Engineer: The target is a bacterial N-acetyltransferase, possibly one domain of it, with this sequence: MRAVSRQHKPTWGPCATGVGRSARLRPVGDEAASRTRMATSDDAEAIAGIYNQGIAERIATFETEPRSAADIARQLAEKGDRFPTVVVERDGCIVAWAGAGPYRSRPAYAGVAEHSVYVDRAARGTGAGRLALDALAAAYRERGFWKLCSRIFPENAASITLHARAGFRVVGVYRRHGKLGDE

The starting design is a 72-residue minibinder: MTLEELFEQIFEAAKEEMPDASEEQLEEFAGYMKNALSKFLIENGEDPDEFEVEEIIIEQDGDDEDAFAFFN

In silico complex, binder last:
Amino acid sequence: MRAVSRQHKPTWGPCATGVGRSARLRPVGDEAASRTRMATSDDAEAIAGIYNQGIAERIATFETEPRSAADIARQLAEKGDRFPTVVVERDGCIVAWAGAGPYRSRPAYAGVAEHSVYVDRAARGTGAGRLALDALAAAYRERGFWKLCSRIFPENAASITLHARAGFRVVGVYRRHGKLGDE
Amino acid sequence: MTLEELFEQIFEAAKEEMPDASEEQLEEFAGYMKNALSKFLIENGEDPDEFEVEEIIIEQDGDDEDAFAFFN
């Protein structure tokens, strides 16, 4: 519950209030707070934008195709209520998101989801990723999932740090896709 | 990436994520992560000093408090 954040005394609504006082890009003390919610197709452009930032920052090591807003909207529809996507909204703007999908097709893994968390470049180091991850975990717990897992490249130390602080543990380490598996 | 390189990167990332943390707290956190990876590698017959990490699998599960964190 964000009772303190909702106890702000704004002259205006969350996003519009910043314009008149130049506080839109940073919270005004007791006026604005982050909130989490389920993504809708209206969020697709913001989600795609944040996703594509991560691609540009990692191009030297890995290849990943950019996603359009249409791609994201299609994904949201395909995932439906079973695999919700969550967004973190700060001053009416999306600053982070997290989503997940099935881990494996076998019934023994039906309660396991493979997730990812993405944070807008300007919101990194502000707690937005943790809010997204916590909201995702809560939404998936409500749906009967009992495990979240993620595959993280070592170059993504921010994600490793975020997940470790959230209580995740290392359960696998690979050299070039399953080199350990040939043992 | 070697575990020493990973430790350094985690230390710097943790500093950004925890701006109020002391340097000692950041070293403890990054050391915890390095030790967890080293232990995992040793248990799988690898030499942590020679291993170059390409991908890390992390999860929150029920072999300790992870599953309970999802149900709190």

What does the site look like?

Analyst: It spans two target strands, K147 to I152 and R169 to Y174, a helix from A157 to A166, and nearby loops. The binder lays its own strand, E54 to D61, along the target strands, with two helices packed alongside. Every structure and binding effect here is computed, and none is measured.

Engineer: What does I56V do in that binder strand?

Analyst: Predicted binding stays about the same. Isoleucine touches target I160 and V170 and forms a backbone hydrogen bond with I152. Valine is one carbon smaller, but its pose is too uncertain to say which contacts survive.

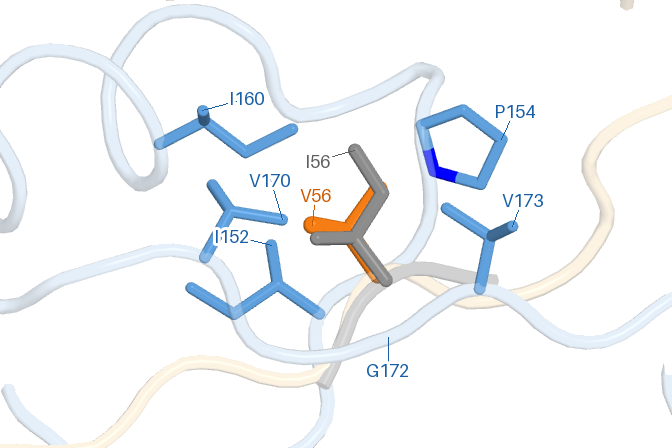
I56V near target I152, I160 and V170, with the old side chain gray, the new one orange and target residues blue. The close-ups each come from a single predicted structure, whose polar contacts are dashed; the discussion ignores those that don't recur across predictions.

Engineer: And Q60N, further along the strand?

Analyst: It makes no real difference to predicted binding. The shorter amide keeps glutamine's hydrogen bonds to the backbone of target L148 and A166, and its contact with F168.

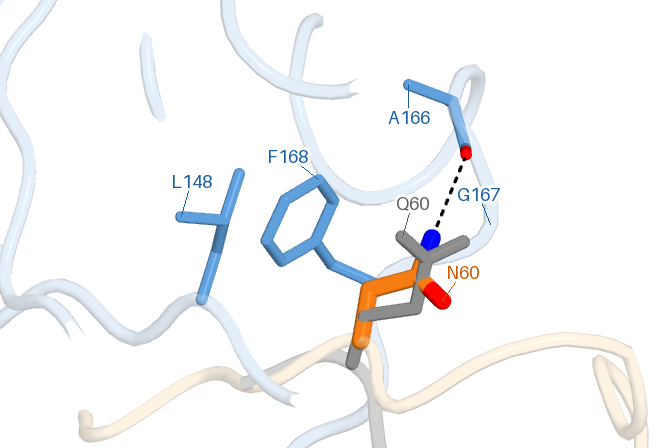
Q60N beside target L148, A166 and F168.

Engineer: How about F51Y, in the loop before the strand?

Analyst: Binding is predicted to hold level. Tyrosine still touches target V173 and R175 and adds a hydrogen bond to the R175 backbone, but loses Y174 and L180. Gain and loss may cancel.

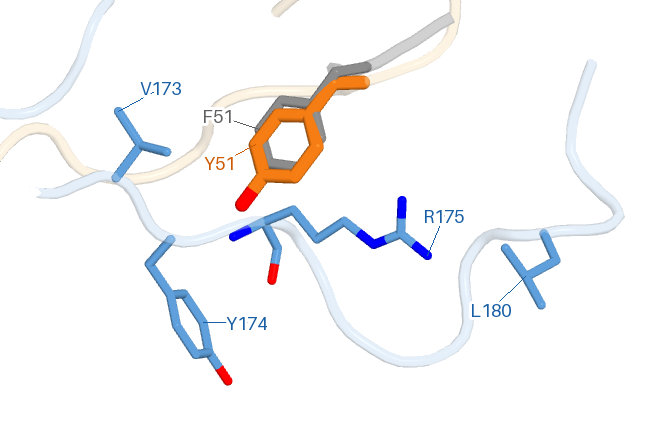
F51Y with target V173, Y174, R175 and L180.

Engineer: What happens with Q60M?

Analyst: Again, predicted binding hardly moves. Methionine gives up the hydrogen bond to target A166, keeps the backbone bond with L148, and rests on G167 and F168. The amide appears dispensable.

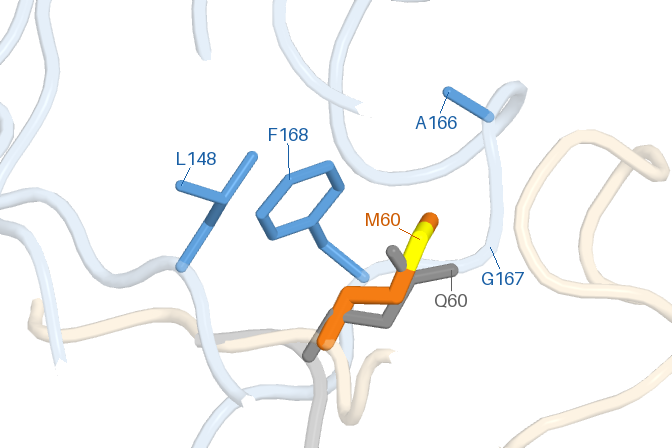
Q60M near target L148, A166, G167 and F168.

Engineer: And I58M, in the middle of the strand?

Analyst: This mutation is predicted to strengthen binding, and the design becomes the current lead. Methionine keeps the backbone bond with target S150 and contacts with I152, H163, F168, R169 and V170. It trades packing against S150 for I160 and A164, so its longer, flexible chain probably fills the hydrophobic space between the target's strands and helix better.

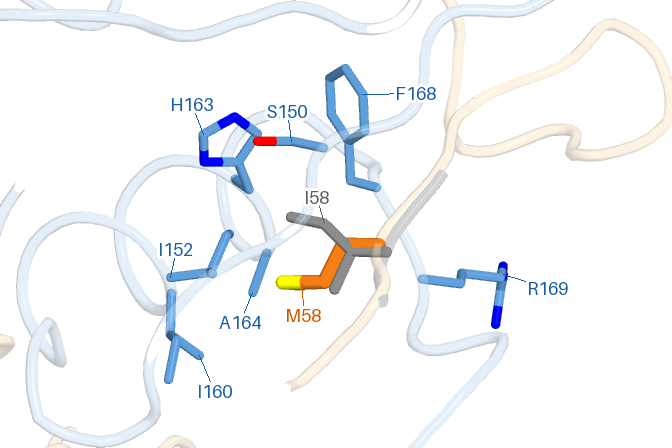
I58M among target I152, I160, H163, A164 and F168.

Engineer: With M58 carried forward, what does N72H do at the binder's C-terminus?

Analyst: It leaves predicted binding much as it is. Asparagine has no lasting target contact, while histidine hydrogen-bonds to target R165. A bond from an exposed chain end may gain little over bonding with water.

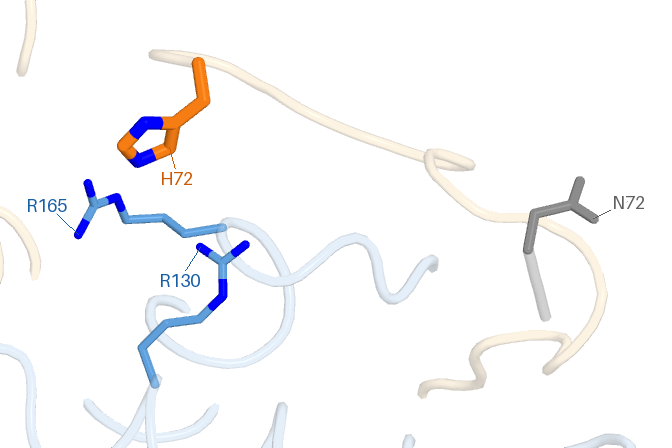
N72H with target R130 and R165, the old binder overlaid on the new pose.

Engineer: What about F29L together with I56F?

Analyst: The pair is predicted to weaken binding. In the current lead, F29 on the second helix covers target T161, A164 and R165, while I56 touches P154, I160 and V170. Shrinking one could leave a gap and enlarging the other could crowd the site, but the new pose is unreliable and neither mutation is isolated.

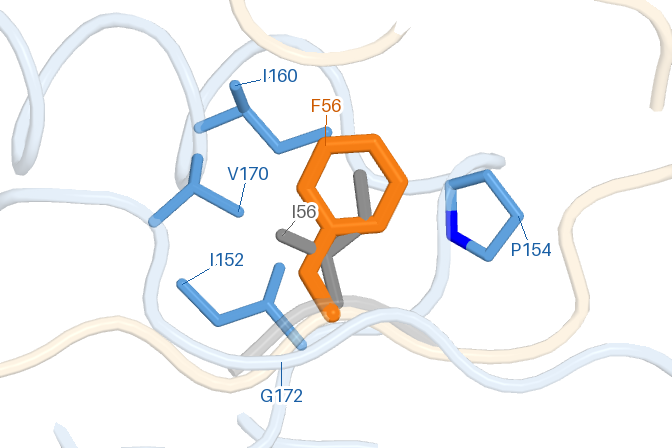
I56F near target P154, I160 and V170.

Engineer: And I56T with E59G?

Analyst: Weaker binding is predicted here too, with no dependable pose. Threonine brings a hydroxyl to a hydrophobic spot. Glycine removes the side chain that forms a salt bridge with target K147 and touches C149 and V171, and may loosen the strand. Either or both could be responsible.

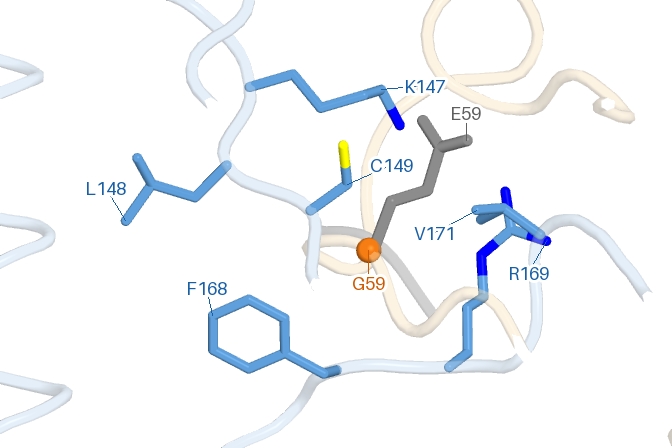
E59G beside target K147, C149 and V171.

Engineer: How does the design with N44Q and V53I fare?

Analyst: It is predicted to strengthen binding and becomes the current lead, carrying both mutations forward. Position 44, on the second helix, has no stable target contact before or after. Loop residue I53 touches target P154 and V173, just as valine does. The contacts don't explain the gain or show which mutation supplies it.

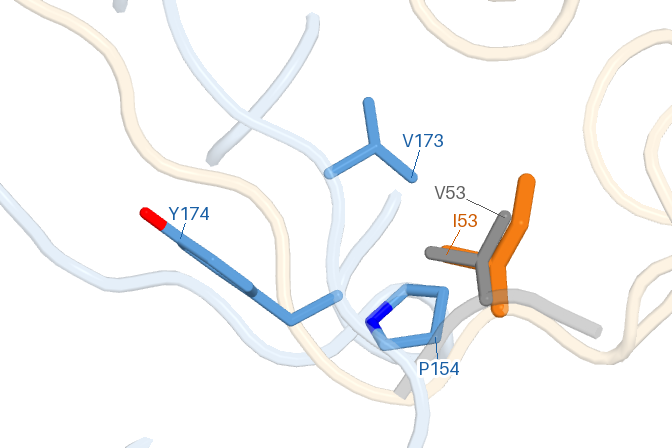
V53I with target P154, V173 and Y174.

Engineer: What does E55G do in the strand?

Analyst: Predicted binding is essentially unchanged. The salt bridge and packing with target R151 disappear, but the backbone bond with Y174 stays, and binder E52 gains one with R176. Backbone pairing may matter more here than charge.

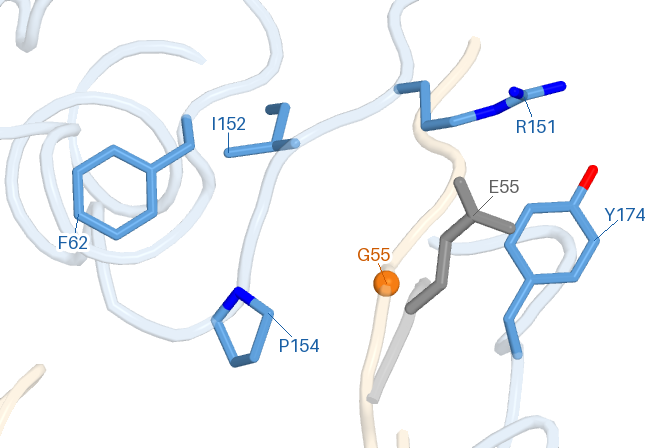
E55G near target R151, I152 and Y174.

Engineer: And its neighbor, with E54Y?

Analyst: That is also neutral for predicted binding. Tyrosine adds a contact with target F153 but loses a hydrogen bond to the R176 backbone. It keeps the backbone bond with Y174 and still touches R175 and R176.

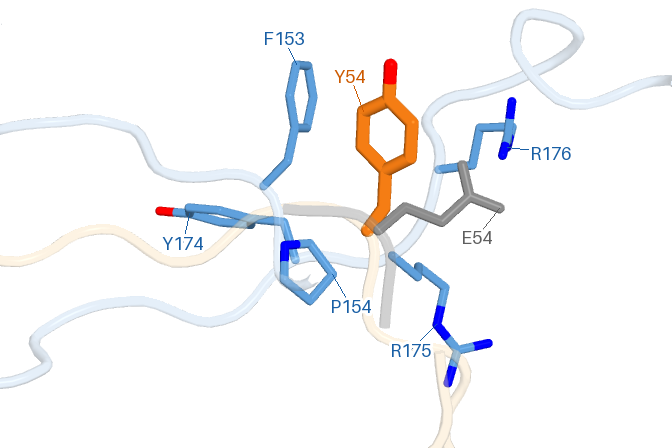
E54Y beside target F153, R175 and R176.

Engineer: What about M1L plus F68W, near opposite ends of the binder?

Analyst: Together they are predicted to weaken binding. Leucine keeps methionine's contacts with target P154 and E155. F68 only grazes target R165, whereas tryptophan lies against A137. The bulkier ring might displace the binder's tail, but the cause is unclear.

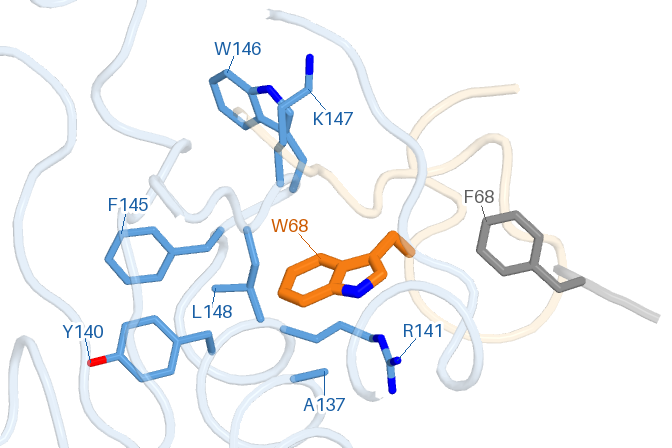
F68W near target A137, R141 and W146, the old binder overlaid on the new pose.

Engineer: And M58I combined with E59F?

Analyst: This design is predicted to weaken binding. Returning to isoleucine loses target I160 and A164, undoing the earlier gain. Phenylalanine adds a contact with target Y103 but cannot form the K147 salt bridge. The reversion alone might account for the drop.

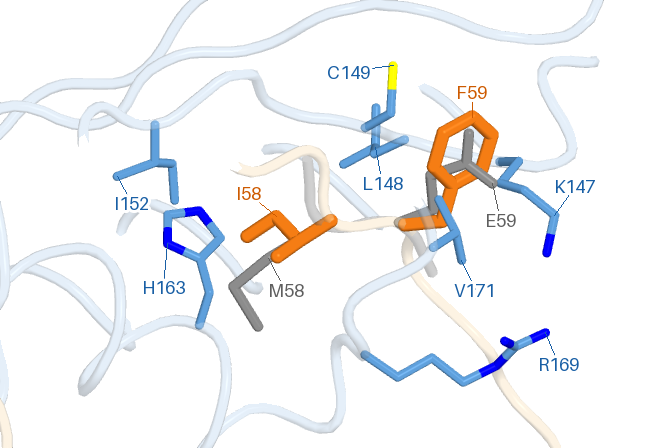
M58I and E59F with target K147, C149, I152 and H163.

Engineer: What does F40V do on the second helix?

Analyst: It is predicted to strengthen binding by a large margin, and joins the current lead. Phenylalanine touches target V170, V171 and V173, while valine touches V170, G172 and V173. The smaller side chain may let the helix settle against the target strand, though the contacts alone don't explain so large a gain. It comes despite lost salt bridges from binder E46 to target R175 and binder D64 to target R169.

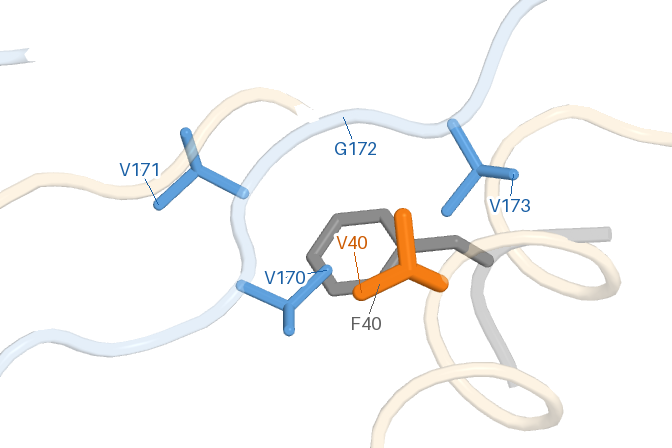
F40V against target V170, V171, G172 and V173.

Engineer: How about I10Q on the first helix?

Analyst: That mutation is predicted to weaken binding sharply. Glutamine still touches target I160, adds A157 and hydrogen-bonds to T161, and binder Q9 gains contacts too. The likely cost is putting a polar amide where isoleucine provides hydrophobic packing, which the extra contacts do not repay.

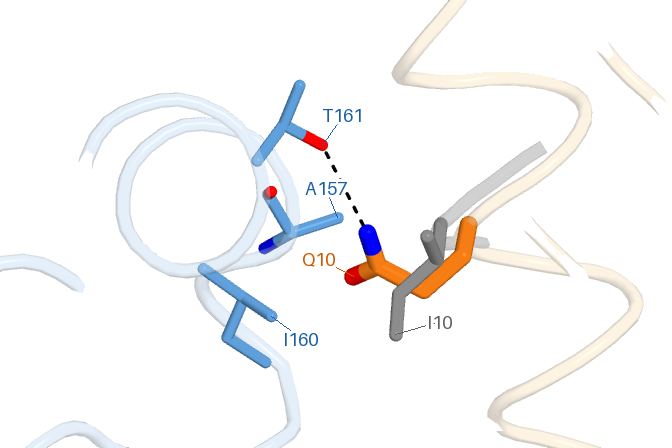
I10Q near target A157, I160 and T161.

Engineer: And A14Y, one turn along?

Analyst: No appreciable change in binding is predicted. Alanine scarcely reaches target T161, while tyrosine lies against T161 and R165. Binder E17 and M18 lose their contacts with those same residues, so the ring seems merely to replace them.

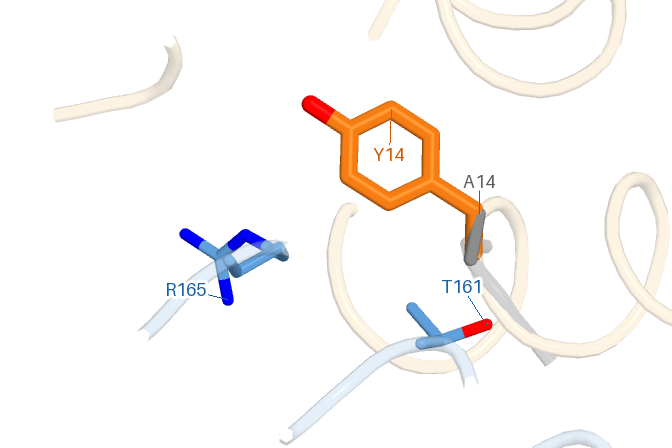
A14Y beside target T161 and R165.

Engineer: What happens with M58L and E59F?

Analyst: They are predicted to weaken binding. Leucine loses target I160, H163 and A164, while phenylalanine keeps the packing at position 59 but drops the K147 salt bridge. This fits a need for methionine's reach, although the two effects cannot be separated.

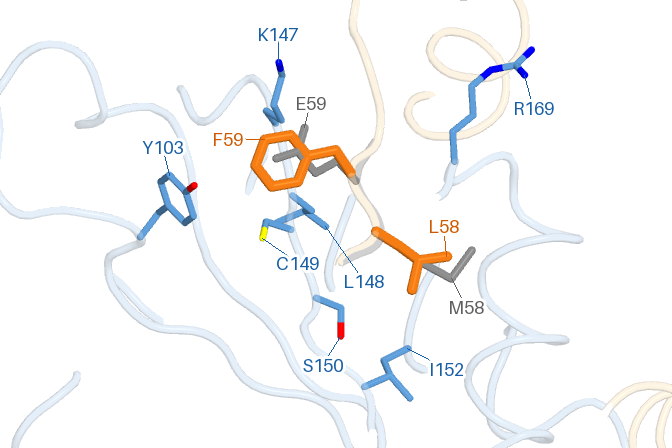
M58L and E59F with target K147, C149, I152 and R169.

Engineer: And Q60M on the current lead?

Analyst: As before, predicted binding is about level. Methionine exchanges the hydrogen bond to target A166 for contact with G167, keeping L148 and F168.

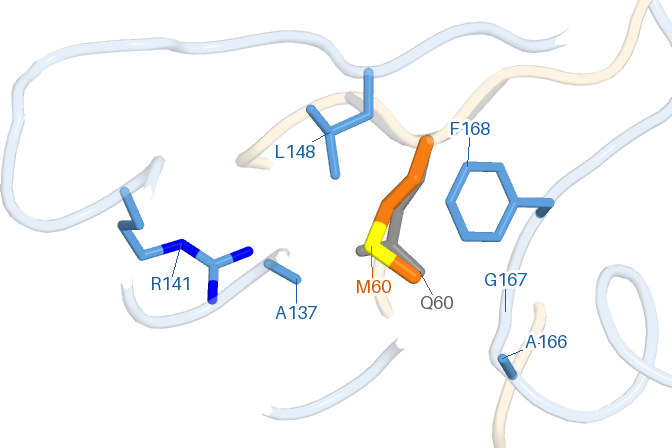
Q60M beside target L148, A166, G167 and F168.

Engineer: Which design is best overall?

Analyst: The one carrying F40V, N44Q, V53I and I58M: MTLEELFEQIFEAAKEEMPDASEEQLEEFAGYMKNALSKVLIEQGEDPDEFEIEEIIMEQDGDDEDAFAFFN

It is predicted to bind far more strongly than the start, with a confidently modelled interface. In this model, binder Q44 also hydrogen-bonds to the backbone of target V173.

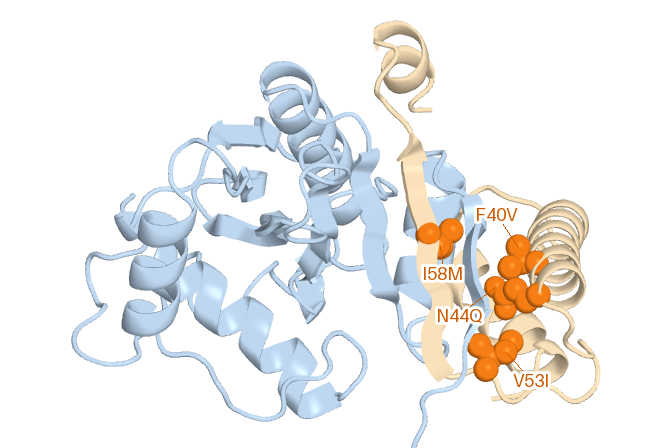
The final complex, with the target pale blue, the binder pale orange and side chains that differ from the start as orange spheres.

Engineer: So what does this target want from a binder?

Analyst: The predictions favor a strand at binder positions 54 to 60 that pairs its backbone with both target strands, supported by well-fitted hydrophobic side chains. They favor methionine at 58 to reach target I160 and A164, compact valine at 40 over target V170 to V173, and nonpolar isoleucine at 10 against target I160.

Q44 and I53 are supported only as a pair. Keeping F29, isoleucine or valine at 56, and E59 opposite target K147 is prudent, though the losses there all come from paired mutations, as does the loss with M1L and F68W. Binder positions 14, 51, 54, 55, 60 and 72 tolerate the substitutions tried, without gain.

The predictions argue against a polar amide at 10, a bulky ring at 40 and branched replacements for M58. Extra contacts or hydrogen bonds alone do not reliably improve predicted binding.